Interviewer: The target is a bacterial MerR family transcriptional regulator, possibly just one domain of it: MKTIDLQAFLLDSRIERVVLERWIARRWVLSIDDDGQPVLTDADAARACFIRDLTRDFGVNDEGIDLVLHLVDQLHGLRRMLADVRVQLDTVSPGQRDSTG

The starting binder is an antibody Fv, with each chain numbered sequentially: VH: EVQLQESGPSLVKPSQTLSLTCSVTGDSVSSRAWSWIRKFPGNKLEYMGYISSKGFTGYHPSLKSRISITRDTSKNQYYLQLNSVTTEDTATYYCARNNLDYWGQGTSVTVSS VL: DIVLTQSPATLSVTPGDSVSLSCRASQSINKYLHWYQQKSHESPRLLIKYASTLHSGIPSRFSGSGSGTDFTLSINSVETEDFGMYFCQQDYGELFTFGGGTKLEIK

Predicted complex (target, then binder):
Amino acid sequence: MKTIDLQAFLLDSRIERVVLERWIARRWVLSIDDDGQPVLTDADAARACFIRDLTRDFGVNDEGIDLVLHLVDQLHGLRRMLADVRVQLDTVSPGQRDSTG
Amino acid sequence: EVQLQESGPSLVKPSQTLSLTCSVTGDSVSSRAWSWIRKFPGNKLEYMGYISSKGFTGYHPSLKSRISITRDTSKNQYYLQLNSVTTEDTATYYCARNNLDYWGQGTSVTVSS
Amino acid sequence: DIVLTQSPATLSVTPGDSVSLSCRASQSINKYLHWYQQKSHESPRLLIKYASTLHSGIPSRFSGSGSGTDFTLSINSVETEDFGMYFCQQDYGELFTFGGGTKLEIK
């Protein structure tokens, strides 16, 4: 987990601070509070840029953003579940005995 | 250590273009955002604008029609151009790193006939 | 524009006094308020970032407090080297603004 330089990120992404604060308040972007200042990871920054692109490039309204983010989060959750199932299948003990009565 | 130094003319005639250079050592112009600030007679500071690490710019609305901030990453320099100057542009001009933690020494520019 | 109003305009003290300088913002800026010192013929020097965080290399006699709209820079036991101009600056917006400054001078 890497934290980012927030001010530099806002300038590079052209996201205004008040807009990011609104997204955090709506729980569209997660952050860790450090002495009243939000701390964002690389993943949080990528998510903010995704929301920016949806609004700026595709004109998606707030309700649409909320829907898209929920669907993306569900997709990531399902992918993690599938990955965990695959790991469990790959790690089945070779010495596991047939039914023991 | 990061050091910034402004260079350019100290006297510019009205209606001409003011051009200043900021030379940066100890840091890379391409890795950070950089700013121009000016201090008017009477100790009033004005943030003029910035250039981001990706090359995006933002300018004070009152200057937007006549200001340009650019950079040359191969020379590790960034530049201020202010067109159509008037006597109201007389000020000390500073370059600074975007967090305003490192400043140049400042260069005094007078606009007069 | 986010306007920063500093008071007082001038503060006359003797070395050893403790002082407080005020900065008021025209709208809430959370903790995105920074303090600078500028001595004659020098560039501004960052003292306090994010309202209360002391910048590296700055003496501990400097401290900052506040959030929202009301901010204070405090200097505990002023030293002769502390005289000069003090500015607040906000980076809440994309484009920063500065306060009008407080001159700290010897009584």

Where do they meet?

Designer: All structures and binding effects here are computed predictions rather than measurements. The site is mostly helical, spanning target L6 to E21, with a loop and strand at D35 to P38 alongside. Heavy CDR-H2 gathers around target L11, D12 and R14. The light chain meets target Q7, R17, V18, E21 and Q37.

Interviewer: Take heavy Y50F+K54R. Y50 rests against target L11, while K54 lies against target D12 and hydrogen-bonds to it through the backbone. What happens?

Designer: The modelled interface deteriorates sharply from the starting design, our baseline, and no reliable binding position emerges. The missing hydroxyl or the bulkier positive group could be responsible, but the pair doesn't separate them.

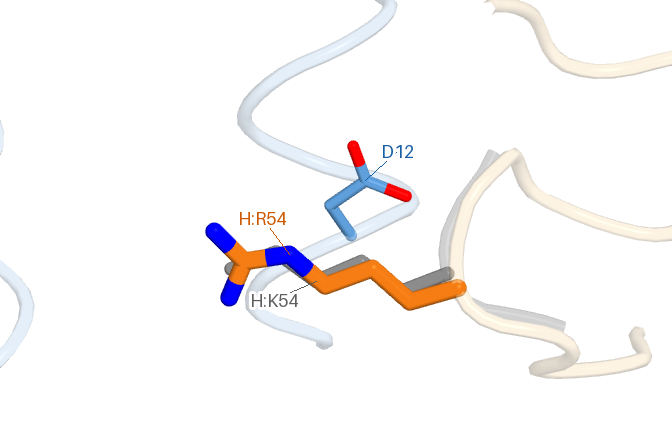
Heavy K54R laid onto the baseline pose near target D12, with the old side chain gray, the new one orange and target residues blue. Each close-up shows one of several predicted models, with close polar atoms joined by dashes; the discussion ignores those that don't recur across predictions.

Interviewer: What about heavy T57S? That threonine only grazes target R14.

Designer: It scores far below the baseline, with no dependable pose. So faint a contact doesn't explain that. Threonine's branched side chain may help hold CDR-H2 in shape.

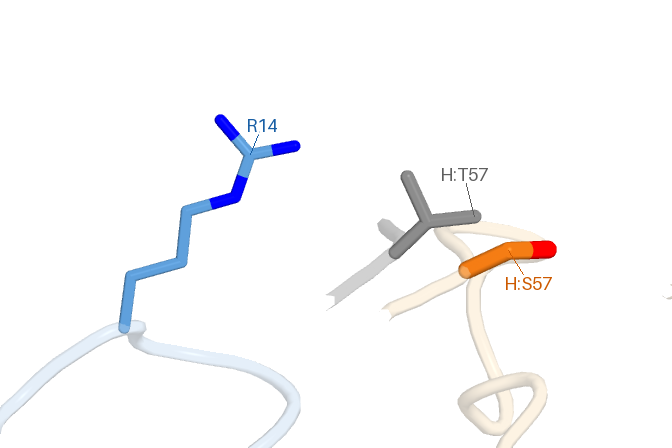
Heavy T57S with target R14.

Interviewer: In heavy S53R+F56Y, the original serine hydrogen-bonds to target D12 through side chain and backbone, and the phenylalanine leans on target D12 and R14.

Designer: The modelled interface improves, and this mutant becomes the baseline. R53 keeps the backbone bond, forms a salt bridge with D12, and lies against both D12 and target A8. Y56 keeps the ring's contacts, although heavy S52 stops packing against D12. Pairing a positive charge with the aspartate is a plausible reason, but either mutation may contribute.

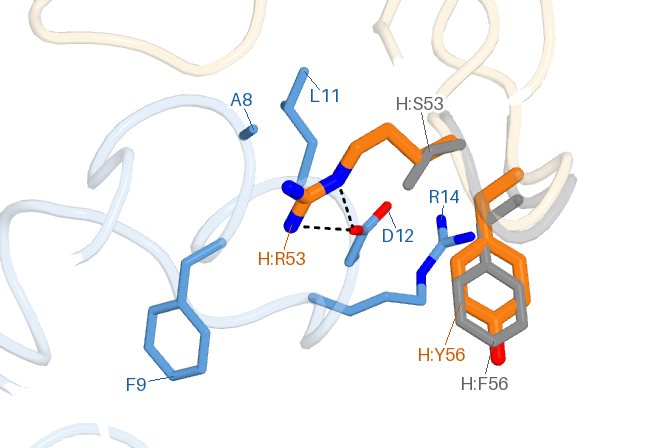
Heavy S53R+F56Y with target A8, L11, D12 and R14.

Interviewer: How does heavy Y50W + light F96D fare? Those rings touch target L11 and Q7, respectively.

Designer: It is predicted to destabilize the complex severely, leaving the placement uncertain. Tryptophan may crowd L11, and aspartate puts a charge where a nonpolar ring sat. Either could be costly.

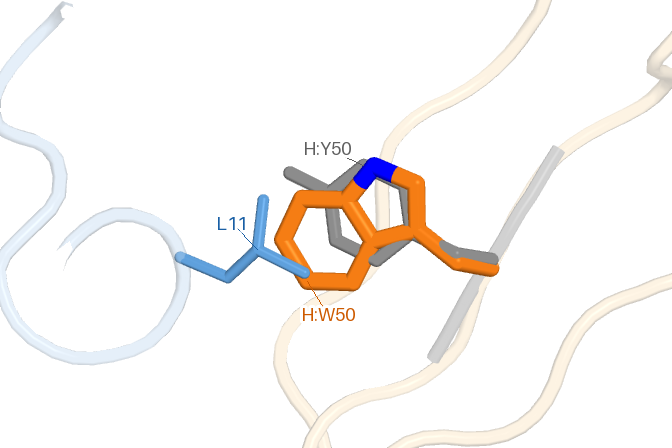
Heavy Y50W laid onto the baseline pose beside target L11.

Interviewer: Consider heavy S52Y + light Y50H. The serine touches target L11 and hydrogen-bonds to D12, and the tyrosine sits against target Q37.

Designer: This falls far below the baseline and yields no trustworthy pose. I suspect a tyrosine is too large for the serine's space, though the histidine's effect isn't isolated.

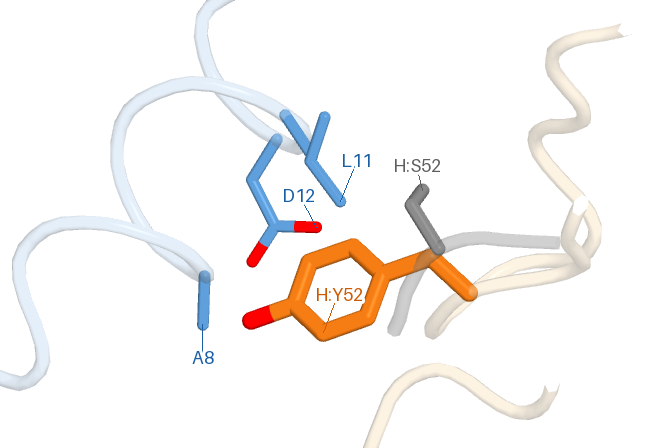
Heavy S52Y laid onto the baseline pose with target A8, L11 and D12.

Interviewer: And heavy R53M + light E94Y? R53 has its salt bridge, backbone bond and packing at target D12, and also touches A8. E94 just brushes target L11.

Designer: The modelled interface deteriorates. M53 keeps the packing and backbone bond but loses the salt bridge. Y94 settles against L11 and hydrogen-bonds to the backbone of target I15. Elsewhere, light Y32 takes over the hydrogen bond to target E21 from light Y92, and light T53 reaches target D35. Heavy S52 loses its packing on L11, as does Y92 on target R17. The gains apparently don't cover the losses, of which the salt bridge may be one that matters.

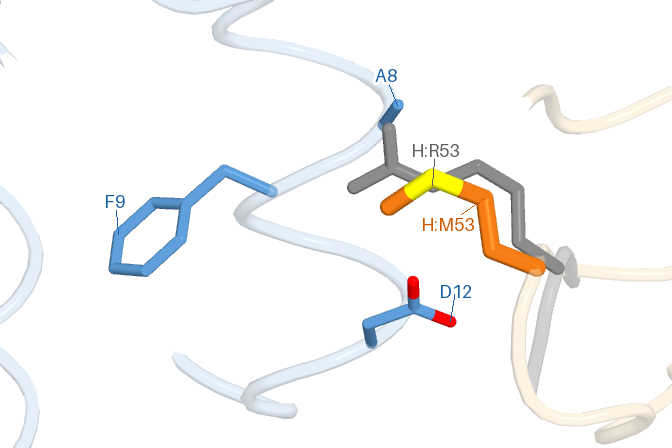
Heavy R53M with target A8, F9 and D12.

Interviewer: Now light Y32W+Y50P. Y32 lies along target R17 and hydrogen-bonds to it, while Y50 contacts target Q37.

Designer: A large predicted destabilization follows, without a credible pose. Tryptophan lacks the tyrosine hydroxyl, and proline could distort CDR-L2, so both are suspects.

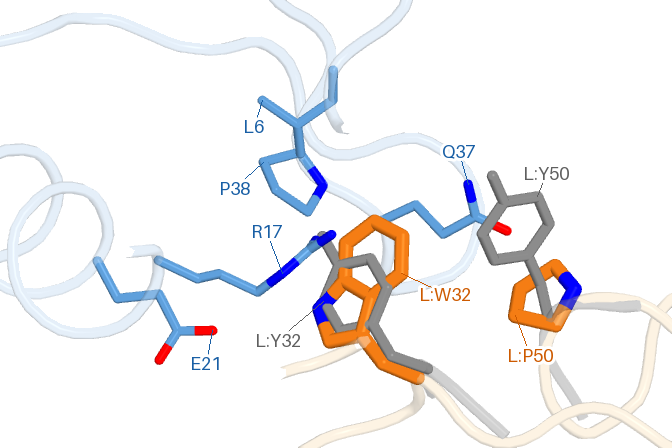
Light Y32W+Y50P with target L6, R17, E21, Q37 and P38.

Interviewer: What does light Y32K do alone, replacing that same partner of target R17?

Designer: It scores far below the baseline, and its position on the target is unresolved. Lysine removes the ring and hydroxyl and brings a positive charge toward an arginine. Both substitutions at this position are consistent with R17 favoring tyrosine's particular shape and hydrogen bonding.

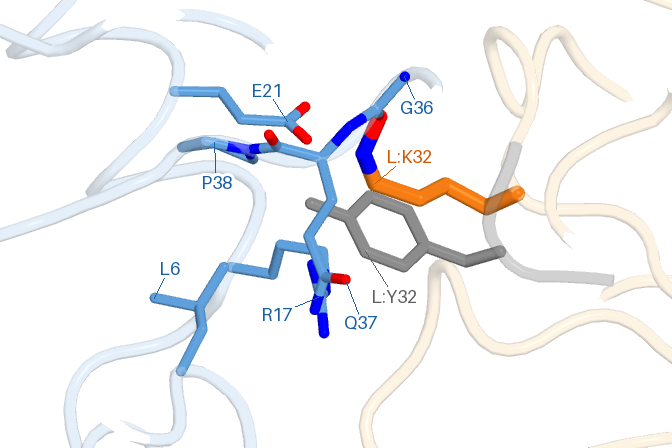
Light Y32K with target R17, E21, Q37 and neighboring residues.

Interviewer: Light D91S changes a residue whose backbone hydrogen-bonds to target R17. What is the outcome?

Designer: The modelled interface improves greatly, and S91 joins the baseline. The backbone bond is unchanged, so the contacts don't explain the gain. The aspartate made no salt bridge with R17, and my inference is that a neutral serine avoids the cost of partly burying an unpaired charge.

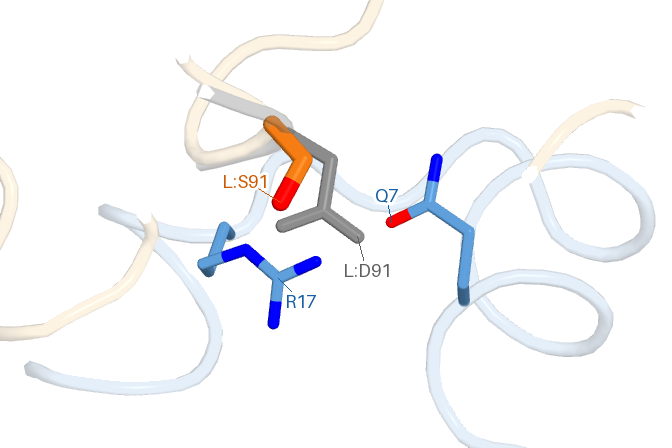
Light D91S with target Q7 and R17.

Interviewer: What about heavy Y50I + light K31N? Y50 meets target L11, and in this baseline K31 forms a salt bridge with target D35.

Designer: The mutant scores far below the baseline and binds in a different modelled pose. I50 touches target Q7 and L11, while N31 has no salt bridge and merely skims target T3. Losing the ring, the charge pair or both may let the antibody reorient.

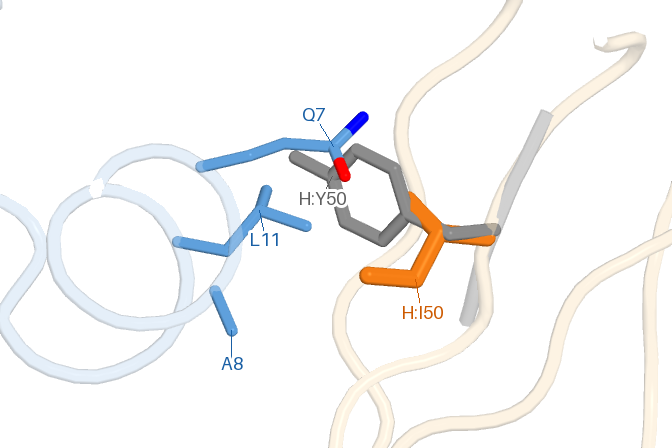
Heavy Y50I with target Q7, A8 and L11, with the baseline binder laid onto the new pose.

Interviewer: Heavy S52I replaces the serine that touches target L11 and hydrogen-bonds to D12. How does it compare?

Designer: It is predicted to destabilize the complex greatly, and no convincing pose remains. Isoleucine might seem a good neighbor for leucine, but it adds bulk and cannot make the side-chain hydrogen bond. Together with the tyrosine mutant, this suggests a tight spot suited to a small polar residue.

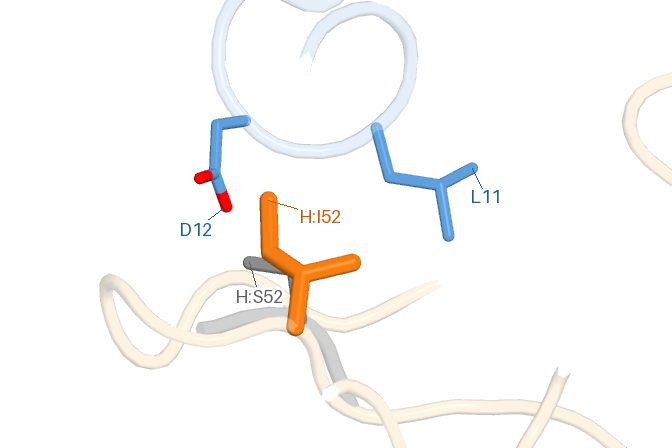
Heavy S52I laid onto the baseline pose with target L11 and D12.

Interviewer: Take heavy A33P + light G93T. The alanine hardly reaches target L11, and the glycine has no consistent target contact.

Designer: This scores above the baseline, and both mutations carry forward. P33 nestles against target A8 and L11, and heavy N98 gains a hydrogen bond to target Q7. T93 still makes no consistent contact. Proline's compact ring probably fills a nonpolar gap, but threonine could also help by restraining CDR-L3, so the credit stays with the pair.

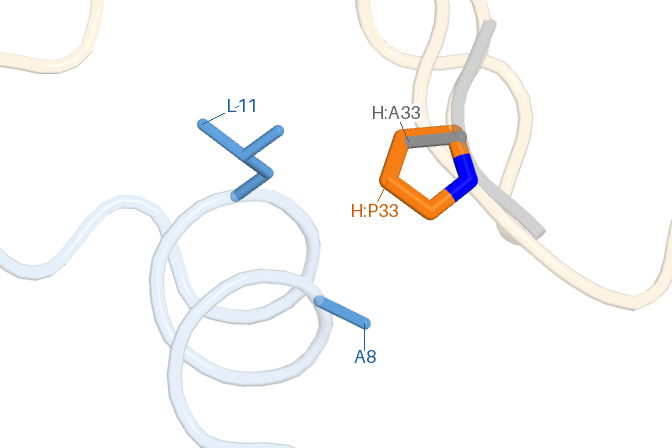
Heavy A33P with target A8 and L11.

Interviewer: What happens with heavy Y50V alone, at the tyrosine against target L11?

Designer: The modelled interface deteriorates. V50 still touches L11, and light E94 now does too, but heavy N98 loses its bond to target Q7. Simply reaching L11 seems insufficient. Phenylalanine, tryptophan and isoleucine also appeared in lower-scoring mutants, though with other mutations, so tyrosine's full shape may support this region.

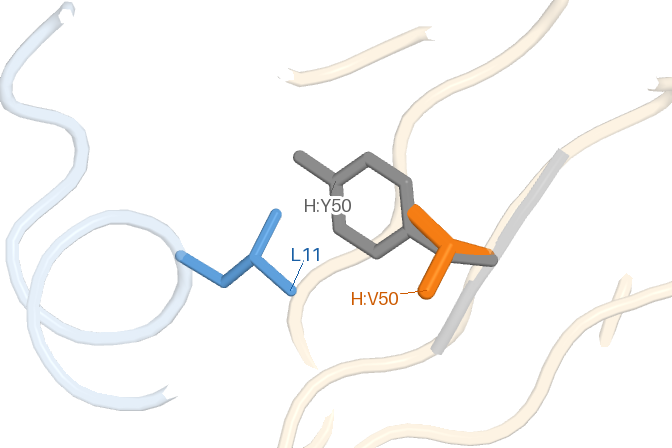
Heavy Y50V with target L11.

Interviewer: Consider heavy P33M + light N30Y. P33 sits against target A8 and L11, and N30 hydrogen-bonds to target E21.

Designer: The predicted complex is strongly destabilized, with no clear placement. Both side chains grow: methionine may overfill the proline's space, and tyrosine may not fit where asparagine reached E21. Their effects can't be told apart.

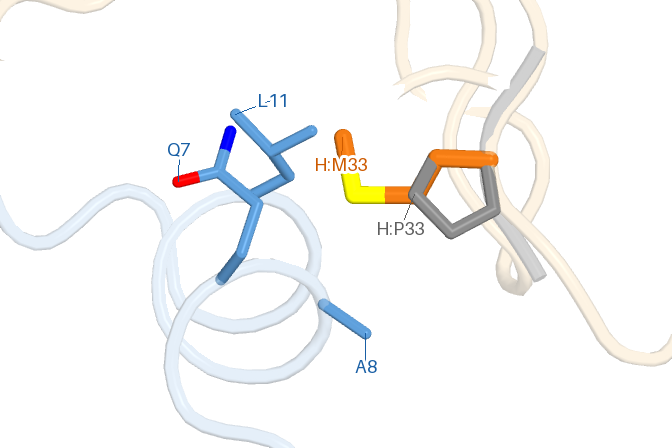
Heavy P33M laid onto the baseline pose with target Q7, A8 and L11.

Interviewer: And heavy R53P + light Y92G? R53 touches target A8 and holds D12 by packing, salt bridge and backbone bond. Y92 covers target R17, V18 and E21, hydrogen-bonding to E21 and, through its backbone, to R17.

Designer: It scores below the baseline, and the pose shifts. P53 still touches A8 and D12, but has neither the charge nor the backbone NH to bond with D12. G92 makes only backbone-to-backbone bonds, with R17 and V18. Heavy R32 gains a salt bridge to target D5, and heavy P33 and N98 press against target Q7. However, heavy Y56 leaves target R14, light N30 loses its bond to E21, and light K31 loses its bridge to target D35. Weakening both chains' grip probably allows the slide.

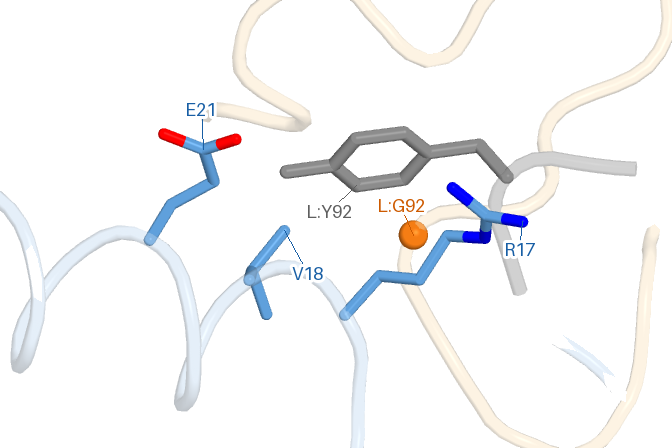
Light Y92G with target R17, V18 and E21.

Interviewer: Light Y50S replaces the ring lying against target Q37. What does that do?

Designer: It scores about level with the baseline, which stays as it is. S50 hydrogen-bonds to Q37, and light N30 trades its bond to target E21 for one to the backbone of target G36. The polar glutamine appears to accept either ring packing or a hydrogen bond.

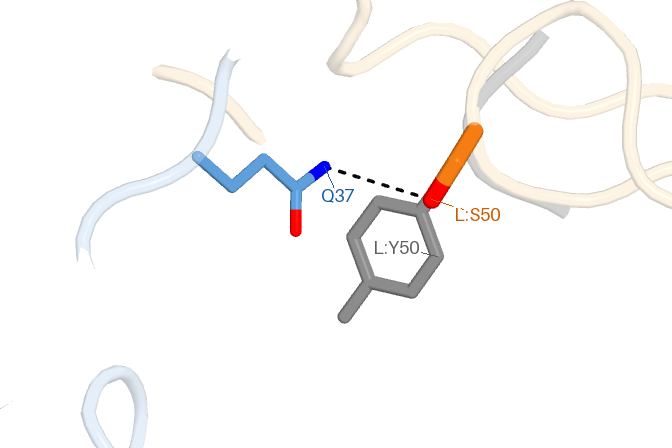
Light Y50S with target Q37.

Interviewer: Which design comes out best overall?

Designer: The one with heavy A33P+S53R+F56Y and light D91S+G93T. It scores far above the start and has a confidently predicted interface, though real binding remains unknown. Its sequence is: VH: EVQLQESGPSLVKPSQTLSLTCSVTGDSVSSRPWSWIRKFPGNKLEYMGYISRKGYTGYHPSLKSRISITRDTSKNQYYLQLNSVTTEDTATYYCARNNLDYWGQGTSVTVSS VL: DIVLTQSPATLSVTPGDSVSLSCRASQSINKYLHWYQQKSHESPRLLIKYASTLHSGIPSRFSGSGSGTDFTLSINSVETEDFGMYFCQQSYTELFTFGGGTKLEIK

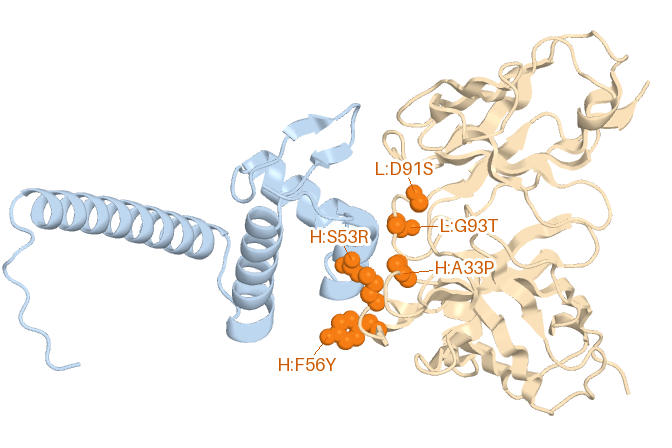
The final complex, with the target pale blue, the binder pale orange and side chains that differ from the start as orange spheres.

Interviewer: So what does this target want from a binder?

Designer: On the heavy side, the predictions favor surrounding target D12 with a small hydrogen-bonding serine at 52, a positive arginine at 53, backbone bonds from 53 and 54, and an aromatic ring at 56 that also reaches R14. Target A8 and L11 suit compact packing from heavy P33, with heavy Y50 against L11. Target Q7 is met by heavy N98 and light F96.

On the light side, they favor tyrosines at 32 and 92 around target R17, V18 and E21, with a small neutral residue at 91. K31 supplies a positive partner for target D35, while position 50 takes tyrosine or serine.

They argue against bulk at heavy 52, shrinking heavy Y50, trimming heavy T57 to serine, lysine at light 32 and aspartate at light 91. With less certainty, because the evidence comes from paired mutations, they also discourage enlarging heavy P33 or giving up the salt bridges to target D12 and D35.